The target is the iron-sulfur cluster assembly protein CyaY, from Gammaproteobacteria.

Target sequence: MSLSNSQFHDLVDTTQINLEDIIDNSDVDIDIENSAGILTLTFENQHQLILSRQEPLKQLWLADRTGGFHFDYDSSQTAWYCAGTEQTLGQMLSDILLAHTQHNFDLSSL

Starting nanobody, numbered sequentially along the chain: QVQLQESGGGLVQAGGSLRLSCAASGNSFSIRHMGWYRQAPGKEREFVAAIYGEDITDYADSVKGRFTISRDNAKNTVYLQMNSLKPEDTAVYYCASLTTDYWGQGTQVTVSS

In silico complex, binder last:
């Protein structure tokens, strides 16, 4: 059974809130903006990382100036999963945030 | 699938303007995250501008204030307005989908001094 529109948005909202909470509870200087369901992280060098949603495909999208990735929700793993990289959203975001900030974030809950 | 076609390149004198277009065929949602890149001979490809989601834009420092990316969802087209062009802007310009591996074939921009 695929996700309903409501279930999809609830999952994305929960994912975005959890990410915001983890970053807000850290001492790391990342500007966070959530507008119209799109989460934008702005780093010290002004580079941006965008977490957005694509309802018709039931996908969560992650993008920056180097490219983008899309994630499907995998209920067996209870995680957003990118088939192209064979990683979860949490695994990929941990690597991306480490590269930008030199800090390890535990994002396994995403 | 997405097919991308750039147009609008050409020869222009320094200080001039050009507008590049990137027409996408296929699914309209595919232009939601789009970017422009450029490559001069003997150099690595570099980021120029991106448009994400509804209206979030990003620019390389070297083009901020001179270049503007925009999108027309009705025409399934992304634009790059390039003003105050400099010889160092000379390159082949590519548009790309940021969520797939699809790239256009490129359009040459040559800025003479």
């Amino acid at each position: 059974m695929s996700l309903s529109n409501s279930q999809f948005h609830d999952l994305v909202d929960t994912t975005q809130i959890n990410l915001e909470d983890i970053i807000d509870n850290s001492d790391v200087d990342i500007d966070i903006e959530n507008s119209a369901g799109i989460l934008t992280l702005t780093f010290e060098n002004q580079h941006q990382l965008i977490l957005s949603r694509q309802e018709p495909l039931k996908q969560l999208w992650l993008a920056d100036r180097t490219g983008g990735f899309h994630f499907d929700y995998d209920s067996s793993q209870t995680a957003w999963y990118c088939a192209g990289t064979e990683q979860t959203l949490g695994q990929m975001l941990s690597d991306i945030l480490l590269a930008h900030t030199q800090h390890n974030f535990d994002l396994s809950s995403l | 699938q997405v097919q991308l076609q750039e147009s609008g390149g050409g020869l222009v004198q320094a200080g001039g303007s050009l507008r590049l277009s990137c027409a996408a065929s296929g699914n309209s949602f595919s232009i939601r995250h789009m970017g422009w890149y450029r490559q001069a001979p003997g150099k690595e490809r570099e980021f120029v501008a991106a448009i994400y989601g509804e209206d979030i834009t990003d620019y390389a420092d070297s083009v901020k204030g001179r270049f503007t990316i925009s999108r027309d969802n009705a025409k399934n087209t992304v634009y790059l307005q390039m003003n105050s062009l400099k010889p160092e802007d000379t390159a082949v310009y590519y548009c790309a989908s940021l969520t797939t591996d699809y790239w256009g074939q490129g359009t040459q921009v040559t800025v003479s001094s």

All structures and effects described here are computed rather than measured, and real binding may differ.

## Mutant 1: I56F

I56F puts an aromatic ring at binder Ile56, in CDR2. The starting design has no reliable placement on the target, so its residues have no known partners. In the prediction, the substitution seems to hurt binding. The mutant is not reliably placed either, so contacts cannot explain why.

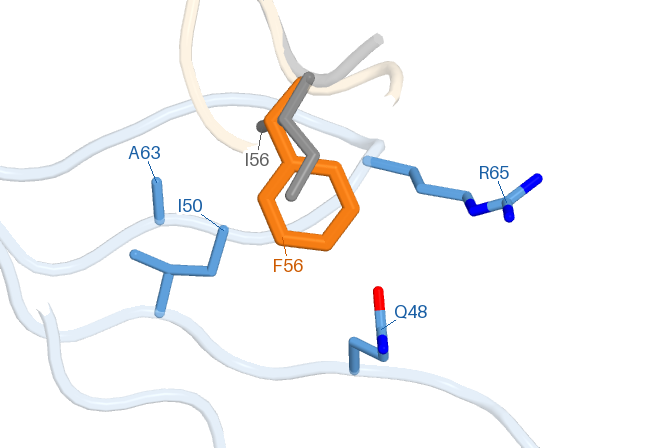
I56F near target Gln48, Ile50, Ala63 and Arg65, with the old binder laid onto the new pose, the old side chain gray, the new one orange and target residues blue. Each close-up shows one of several predicted models, with close polar atoms joined by dashes; the text counts only contacts that most of the models share.

## Mutant 2: E54Y

E54Y trades the negative charge of Glu54, also in CDR2, for an aromatic ring. Once it is introduced, the nanobody is predicted to become a weaker binder. Its pose remains uncertain.

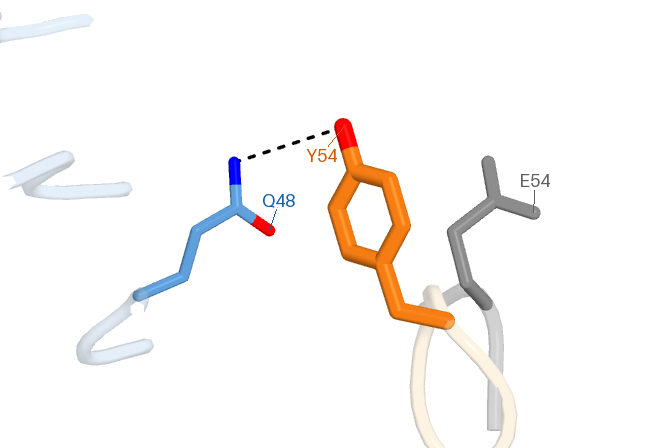
E54Y near target Gln48, with the old binder laid onto the new pose.

## Mutant 3: E54W

E54W tries a larger ring at the same position. Predicted affinity falls relative to the starting design. Neither aromatic residue settles the pose.

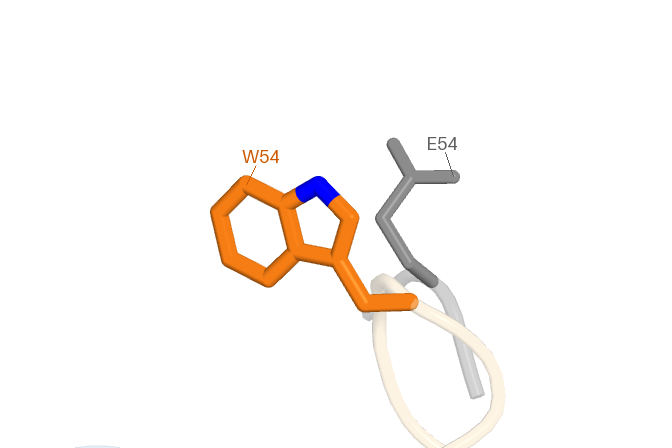
E54W, with the old binder laid onto the new pose and no target residue close enough to draw.

## Mutant 4: I56L

I56L keeps the size and hydrophobicity of binder Ile56 but moves its branch point. Even this modest substitution is expected to weaken the interaction, and no dependable contacts emerge to explain it.

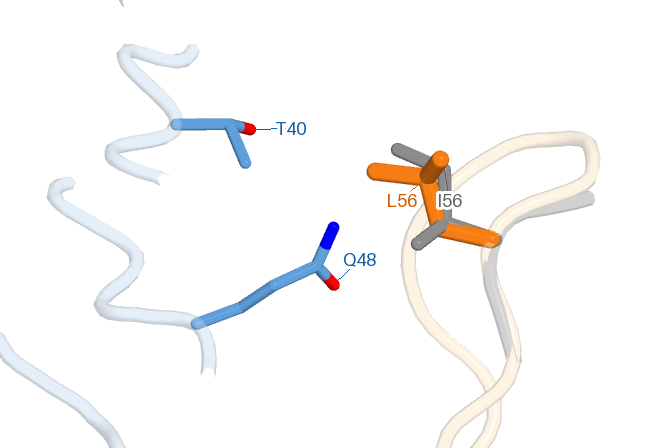
I56L near target Thr40 and Gln48, with the old binder laid onto the new pose.

## Mutant 5: Y52R and Y59Q

These substitutions replace two CDR2 tyrosines with a positively charged residue and a neutral polar one. With both, the binder is predicted to grip the target less well. The pose is still unresolved, and their effects cannot be separated.

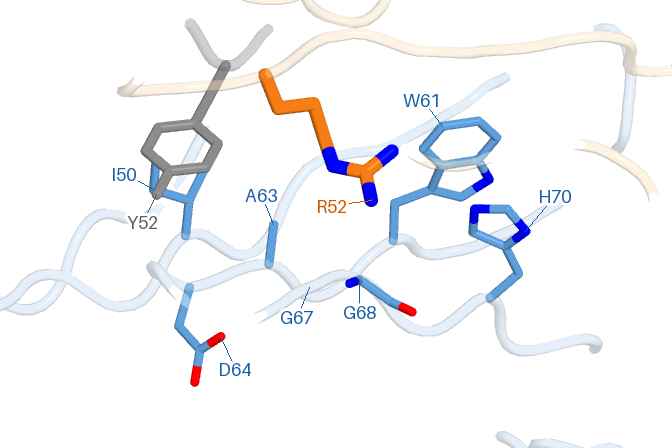
Y52R among target Ile50, Trp61, Ala63, Asp64, Gly67, Gly68 and His70.

## Mutant 6: Y52F

Y52F removes only the hydroxyl of binder Tyr52. The modelled complex is destabilized. Without a trustworthy pose, we cannot say what the hydroxyl was doing.

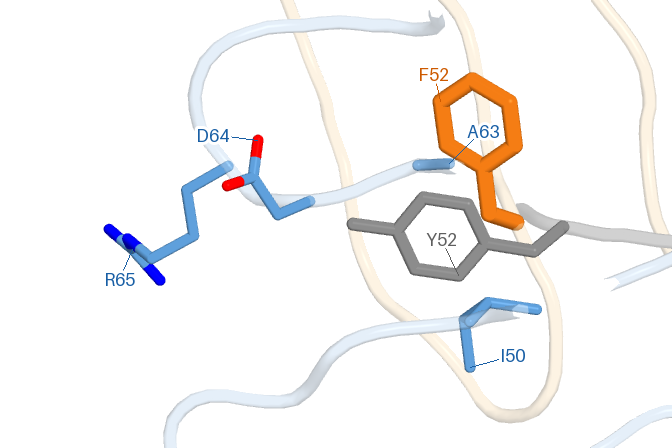
Y52F near target Ile50, Ala63, Asp64 and Arg65.

## Mutant 7: Y52W

Y52W enlarges the ring at the same position. This seems to hurt predicted binding and leaves the placement uncertain. The starting sequence is still the best design so far.

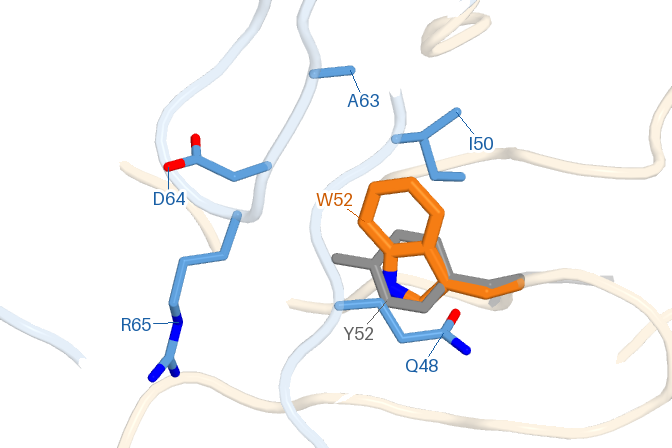
Y52W near target Gln48, Ile50, Ala63, Asp64 and Arg65, with the old binder laid onto the new pose.

## Mutant 8: R32I

R32I replaces Arg32 of CDR1, a long, charged residue with no established partner, with a compact hydrophobic one. Once it is introduced, the nanobody becomes a far tighter binder in the prediction.

It now adopts a well-defined pose, with Ile32 against Trp61 on a target strand. The broad tryptophan ring probably suits a nonpolar neighbor, whereas arginine would be costly to strip of water. This mutant becomes the best design so far.

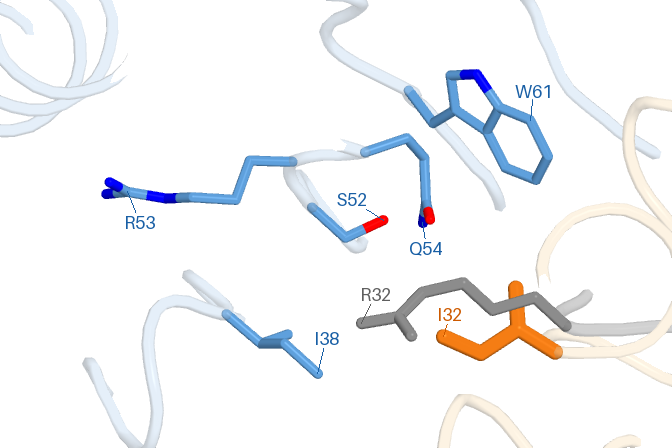
R32I near target Ile38, Ser52, Arg53, Gln54 and Trp61.

## Mutant 9: F29D and Y52N

These substitutions replace two binder rings with small polar groups. Phe29, in CDR1, rests against target Pro56, Leu57 and Trp61. Tyr52 lies on target Ile50, Ala63 and Asp64, and hydrogen-bonds to the backbone of Asp64 and Arg65.

Predicted affinity falls sharply, and the defined pose is lost. Aspartate is a poor chemical match for the nonpolar patch around Phe29, but this pair cannot tell us how much each change costs.

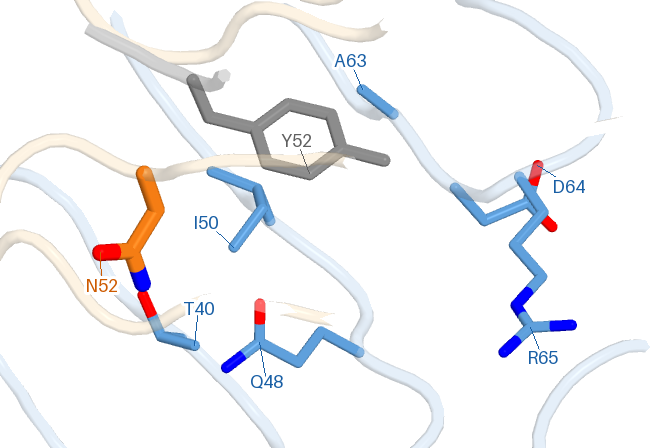
Y52N near target Thr40, Gln48, Ile50, Ala63, Asp64 and Arg65.

## Mutant 10: Y52F

Y52F returns, now alongside Ile32, and removes the hydroxyl from a tyrosine that bonds to the target backbone. It weakens the predicted interaction.

Phe52 keeps only the contact with target Ile50, and the pose shifts: binder Ile56 settles onto Ile50, while binder Thr99 leaves target Ala63. The hydroxyl probably helps hold the ring, and the nanobody with it, in position.

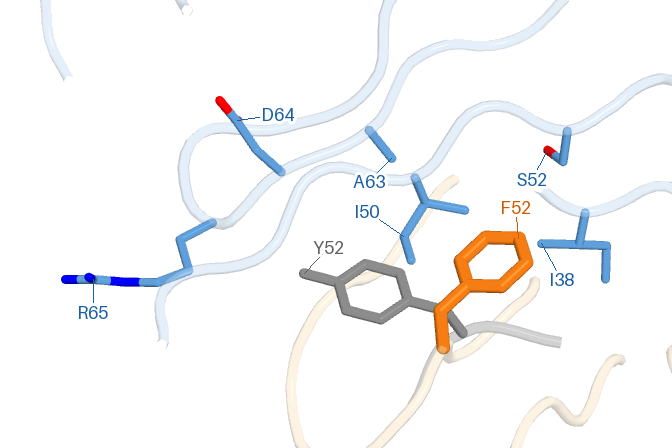
Y52F near target Ile38, Ile50, Ser52, Ala63, Asp64 and Arg65.

## Mutant 11: I56R

I56R places a long, positive side chain where binder Ile56 only brushes target Ile38, Thr40, Gln48 and Ile50. With it, the binder is predicted to grip far worse.

Arg56 forms a salt bridge with target Glu33 and a hydrogen bond to Thr40, and binder Leu98 gains contacts with target Gly67 and Gly68. However, binder Tyr52 loses its bond to the Asp64 backbone, and Thr99 leaves Ala63. A solvent-exposed salt bridge is often worth little, and this one may not repay the disturbance nearby.

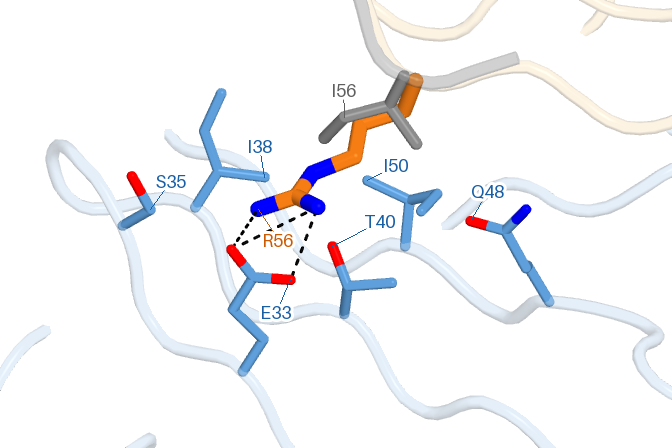
I56R near target Glu33, Ser35, Ile38, Thr40, Gln48 and Ile50.

## Mutant 12: Y52N

Y52N, alone this time, puts a short amide in place of the ring lying across target Ile50, Ala63 and Asp64. The modelled complex is strongly destabilized and has no clear pose.

Asparagine can form hydrogen bonds, but probably lacks the reach and packing surface of tyrosine. Since this substitution is sufficient for a large loss, mutant 9 does not establish the cost of F29D.

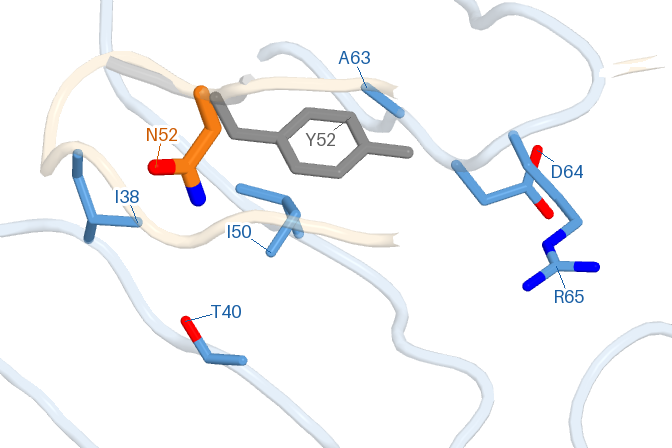
Y52N near target Ile38, Thr40, Ile50, Ala63, Asp64 and Arg65, with the mutant laid onto the earlier design's pose.

## Mutant 13: Y52F and T57I

This pair removes the hydroxyls of binder Tyr52, with its bonds to the target backbone, and Thr57, which grazes target Gln48. It seems to hurt predicted binding badly.

Phe52 lies on target Ile50 and Ala63 without those bonds, and Ile57 finds no lasting partner. Again the pose shifts and binder Thr99 leaves Ala63. The loss exceeds that of Y52F alone, suggesting that T57I adds a cost in this setting.

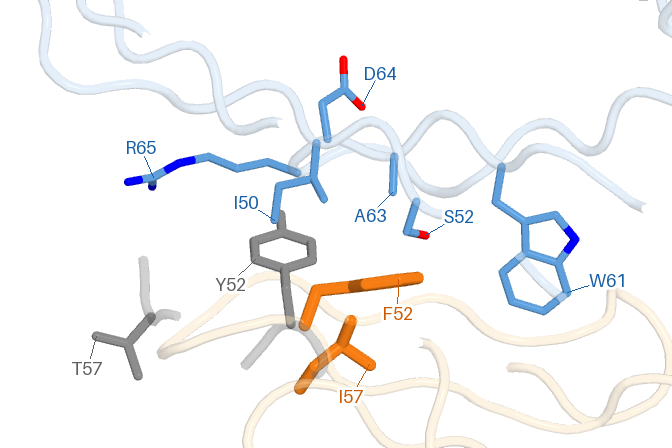
Y52F and T57I, with target Ile50, Ser52, Trp61, Ala63, Asp64 and Arg65.

## Mutant 14: T99M

T99M lengthens binder Thr99, in CDR3, which touches target Ala63 and Gly68 and hydrogen-bonds to His70. Once it is introduced, the nanobody is expected to bind more tightly.

Met99 gives up the His70 hydrogen bonds but spreads across target Trp61, Gly68, Phe69 and His70. Its neighbor Leu98 gains a backbone-to-backbone hydrogen bond with target Gly68. Flexible, nonpolar methionine likely covers this aromatic-rich surface better than short threonine. The best design so far now carries R32I and T99M.

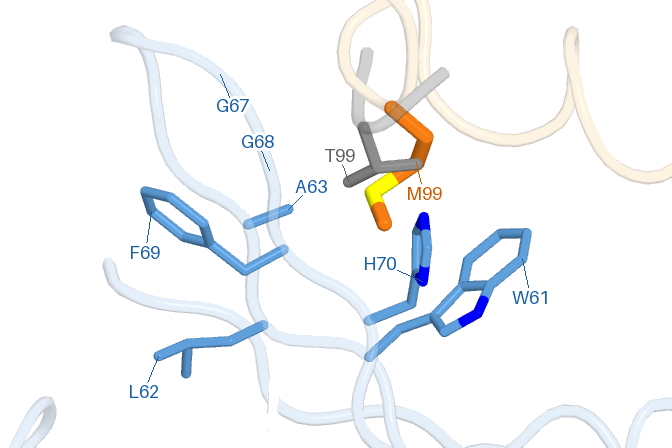
T99M near target Trp61, Leu62, Ala63, Gly67, Gly68, Phe69 and His70.

## Mutant 15: Y52I and Y59E

These substitutions make binder position 52 aliphatic and position 59 acidic. Tyr52 still covers target Ile50, Ala63 and Asp64 and bonds to the Arg65 backbone, while Tyr59 bonds to Arg65 through its own backbone.

Predicted affinity falls steeply, and the binder has no settled pose. Losing the ring and hydroxyl at 52 would fit the earlier results, though Y59E may contribute.

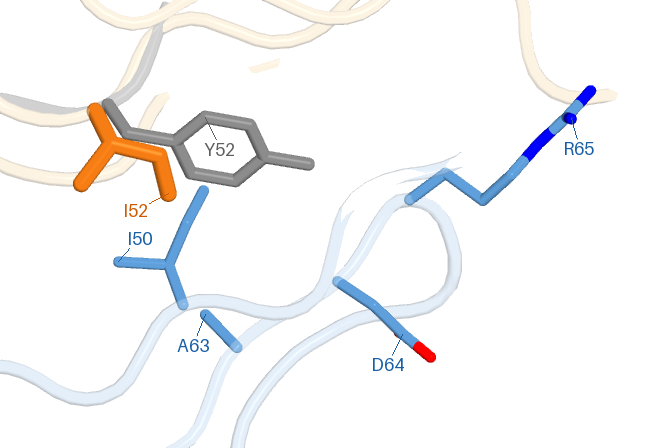
Y52I near target Ile50, Ala63, Asp64 and Arg65.

## Mutant 16: I32S and Y52V

This pair shrinks binder Ile32, which sits on target Trp61, and Tyr52, which spans target Ile50, Ala63 and Asp64. It greatly weakens the predicted interaction. The pose becomes uncertain, plausibly because two packing sites are stripped at once, although their shares are unknown.

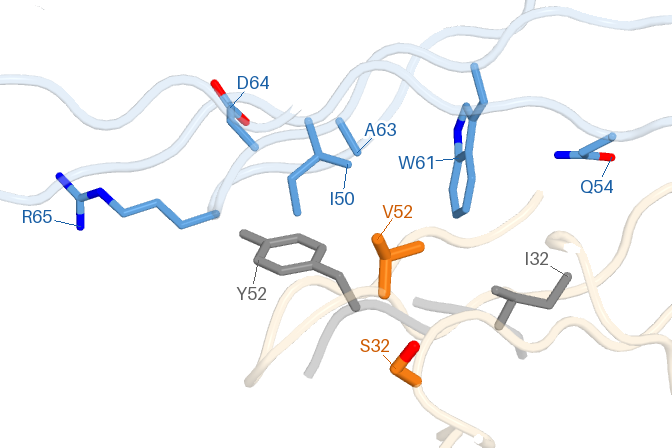
I32S and Y52V near target Ile50, Gln54, Trp61, Ala63, Asp64 and Arg65.

## Mutant 17: I32V and Y59L

I32V trims the binder's side chain on target Trp61, and Y59L replaces the tyrosine whose backbone bonds to target Arg65. With both, the predicted grip is about the same.

Val32 still meets Trp61, and Leu59 keeps the backbone bond, which needs no particular side chain. Both positions appear to tolerate these hydrophobic replacements, but neither is carried forward.

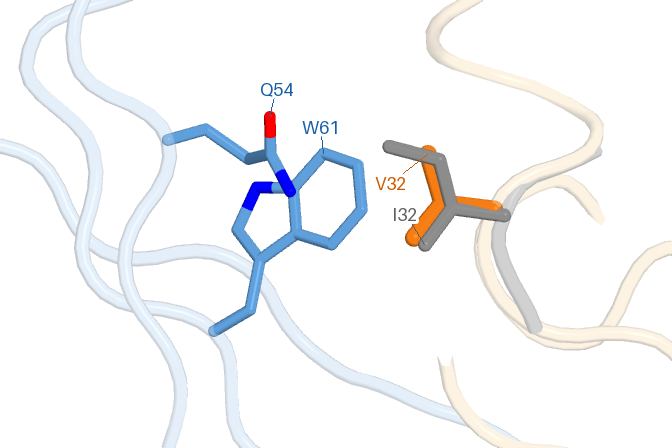
I32V near target Gln54 and Trp61.

## Mutant 18: G53S and D58E

In CDR2, G53S adds a small side chain to Gly53, which has no consistent partner, and D58E lengthens Asp58, which forms a salt bridge with target Arg65. The modelled complex is stabilized.

Glu58 keeps the salt bridge, and also packs against target Gln48 and hydrogen-bonds to its backbone. Ser53 only skims target Ile38 and Ser52. Binder His33 and Glu54 gain contacts with target Ala63 and Ile38, respectively, while binder Tyr59 loses its bond to Arg65. Glutamate's extra reach is a plausible explanation, but neither substitution is tested alone. Both are kept.

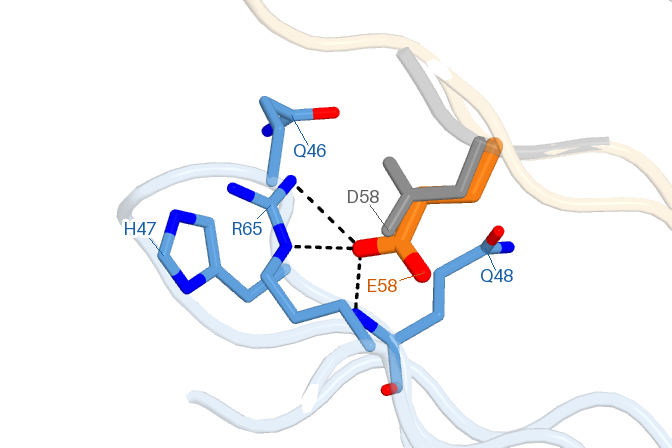
D58E near target Gln46, His47, Gln48 and Arg65.

## The design and its target

The best design overall carries R32I, G53S, D58E and T99M. It has a confidently modelled interface and is predicted to bind far better than the start.

Final sequence: QVQLQESGGGLVQAGGSLRLSCAASGNSFSIIHMGWYRQAPGKEREFVAAIYSEDITEYADSVKGRFTISRDNAKNTVYLQMNSLKPEDTAVYYCASLMTDYWGQGTQVTVSS

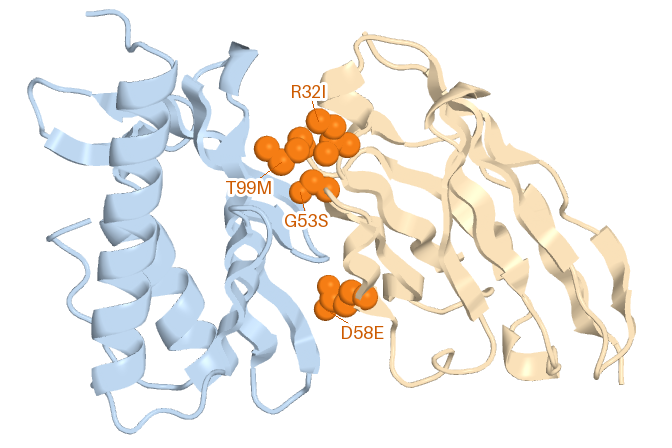
The whole final complex, with the target pale blue, the binder pale orange and side chains that differ from the start as orange spheres.

The predictions favor nonpolar coverage around target Trp61. Binder position 32 suits isoleucine, with valine apparently tolerated. Methionine at 99 extends the coverage to target Gly68, Phe69 and His70, and Phe29 extends it to Pro56 and Leu57. Binder Leu98 rests on target Gly67 and bonds backbone to backbone with Gly68.

Around target Ile50, Ala63, Asp64 and Arg65, the predictions favor tyrosine at binder position 52, supplying both a ring and a hydroxyl; every mutant that replaces it fares worse. Target Arg65 also pairs with an acid at 58, with glutamate reaching Gln48 too, and meets the binder's framework through packing with Phe47 and a bond from Tyr37 to its backbone.

The predictions argue against arginine at binder positions 32 and 56, and against gaining a peripheral salt bridge at the expense of the contacts made by Tyr52.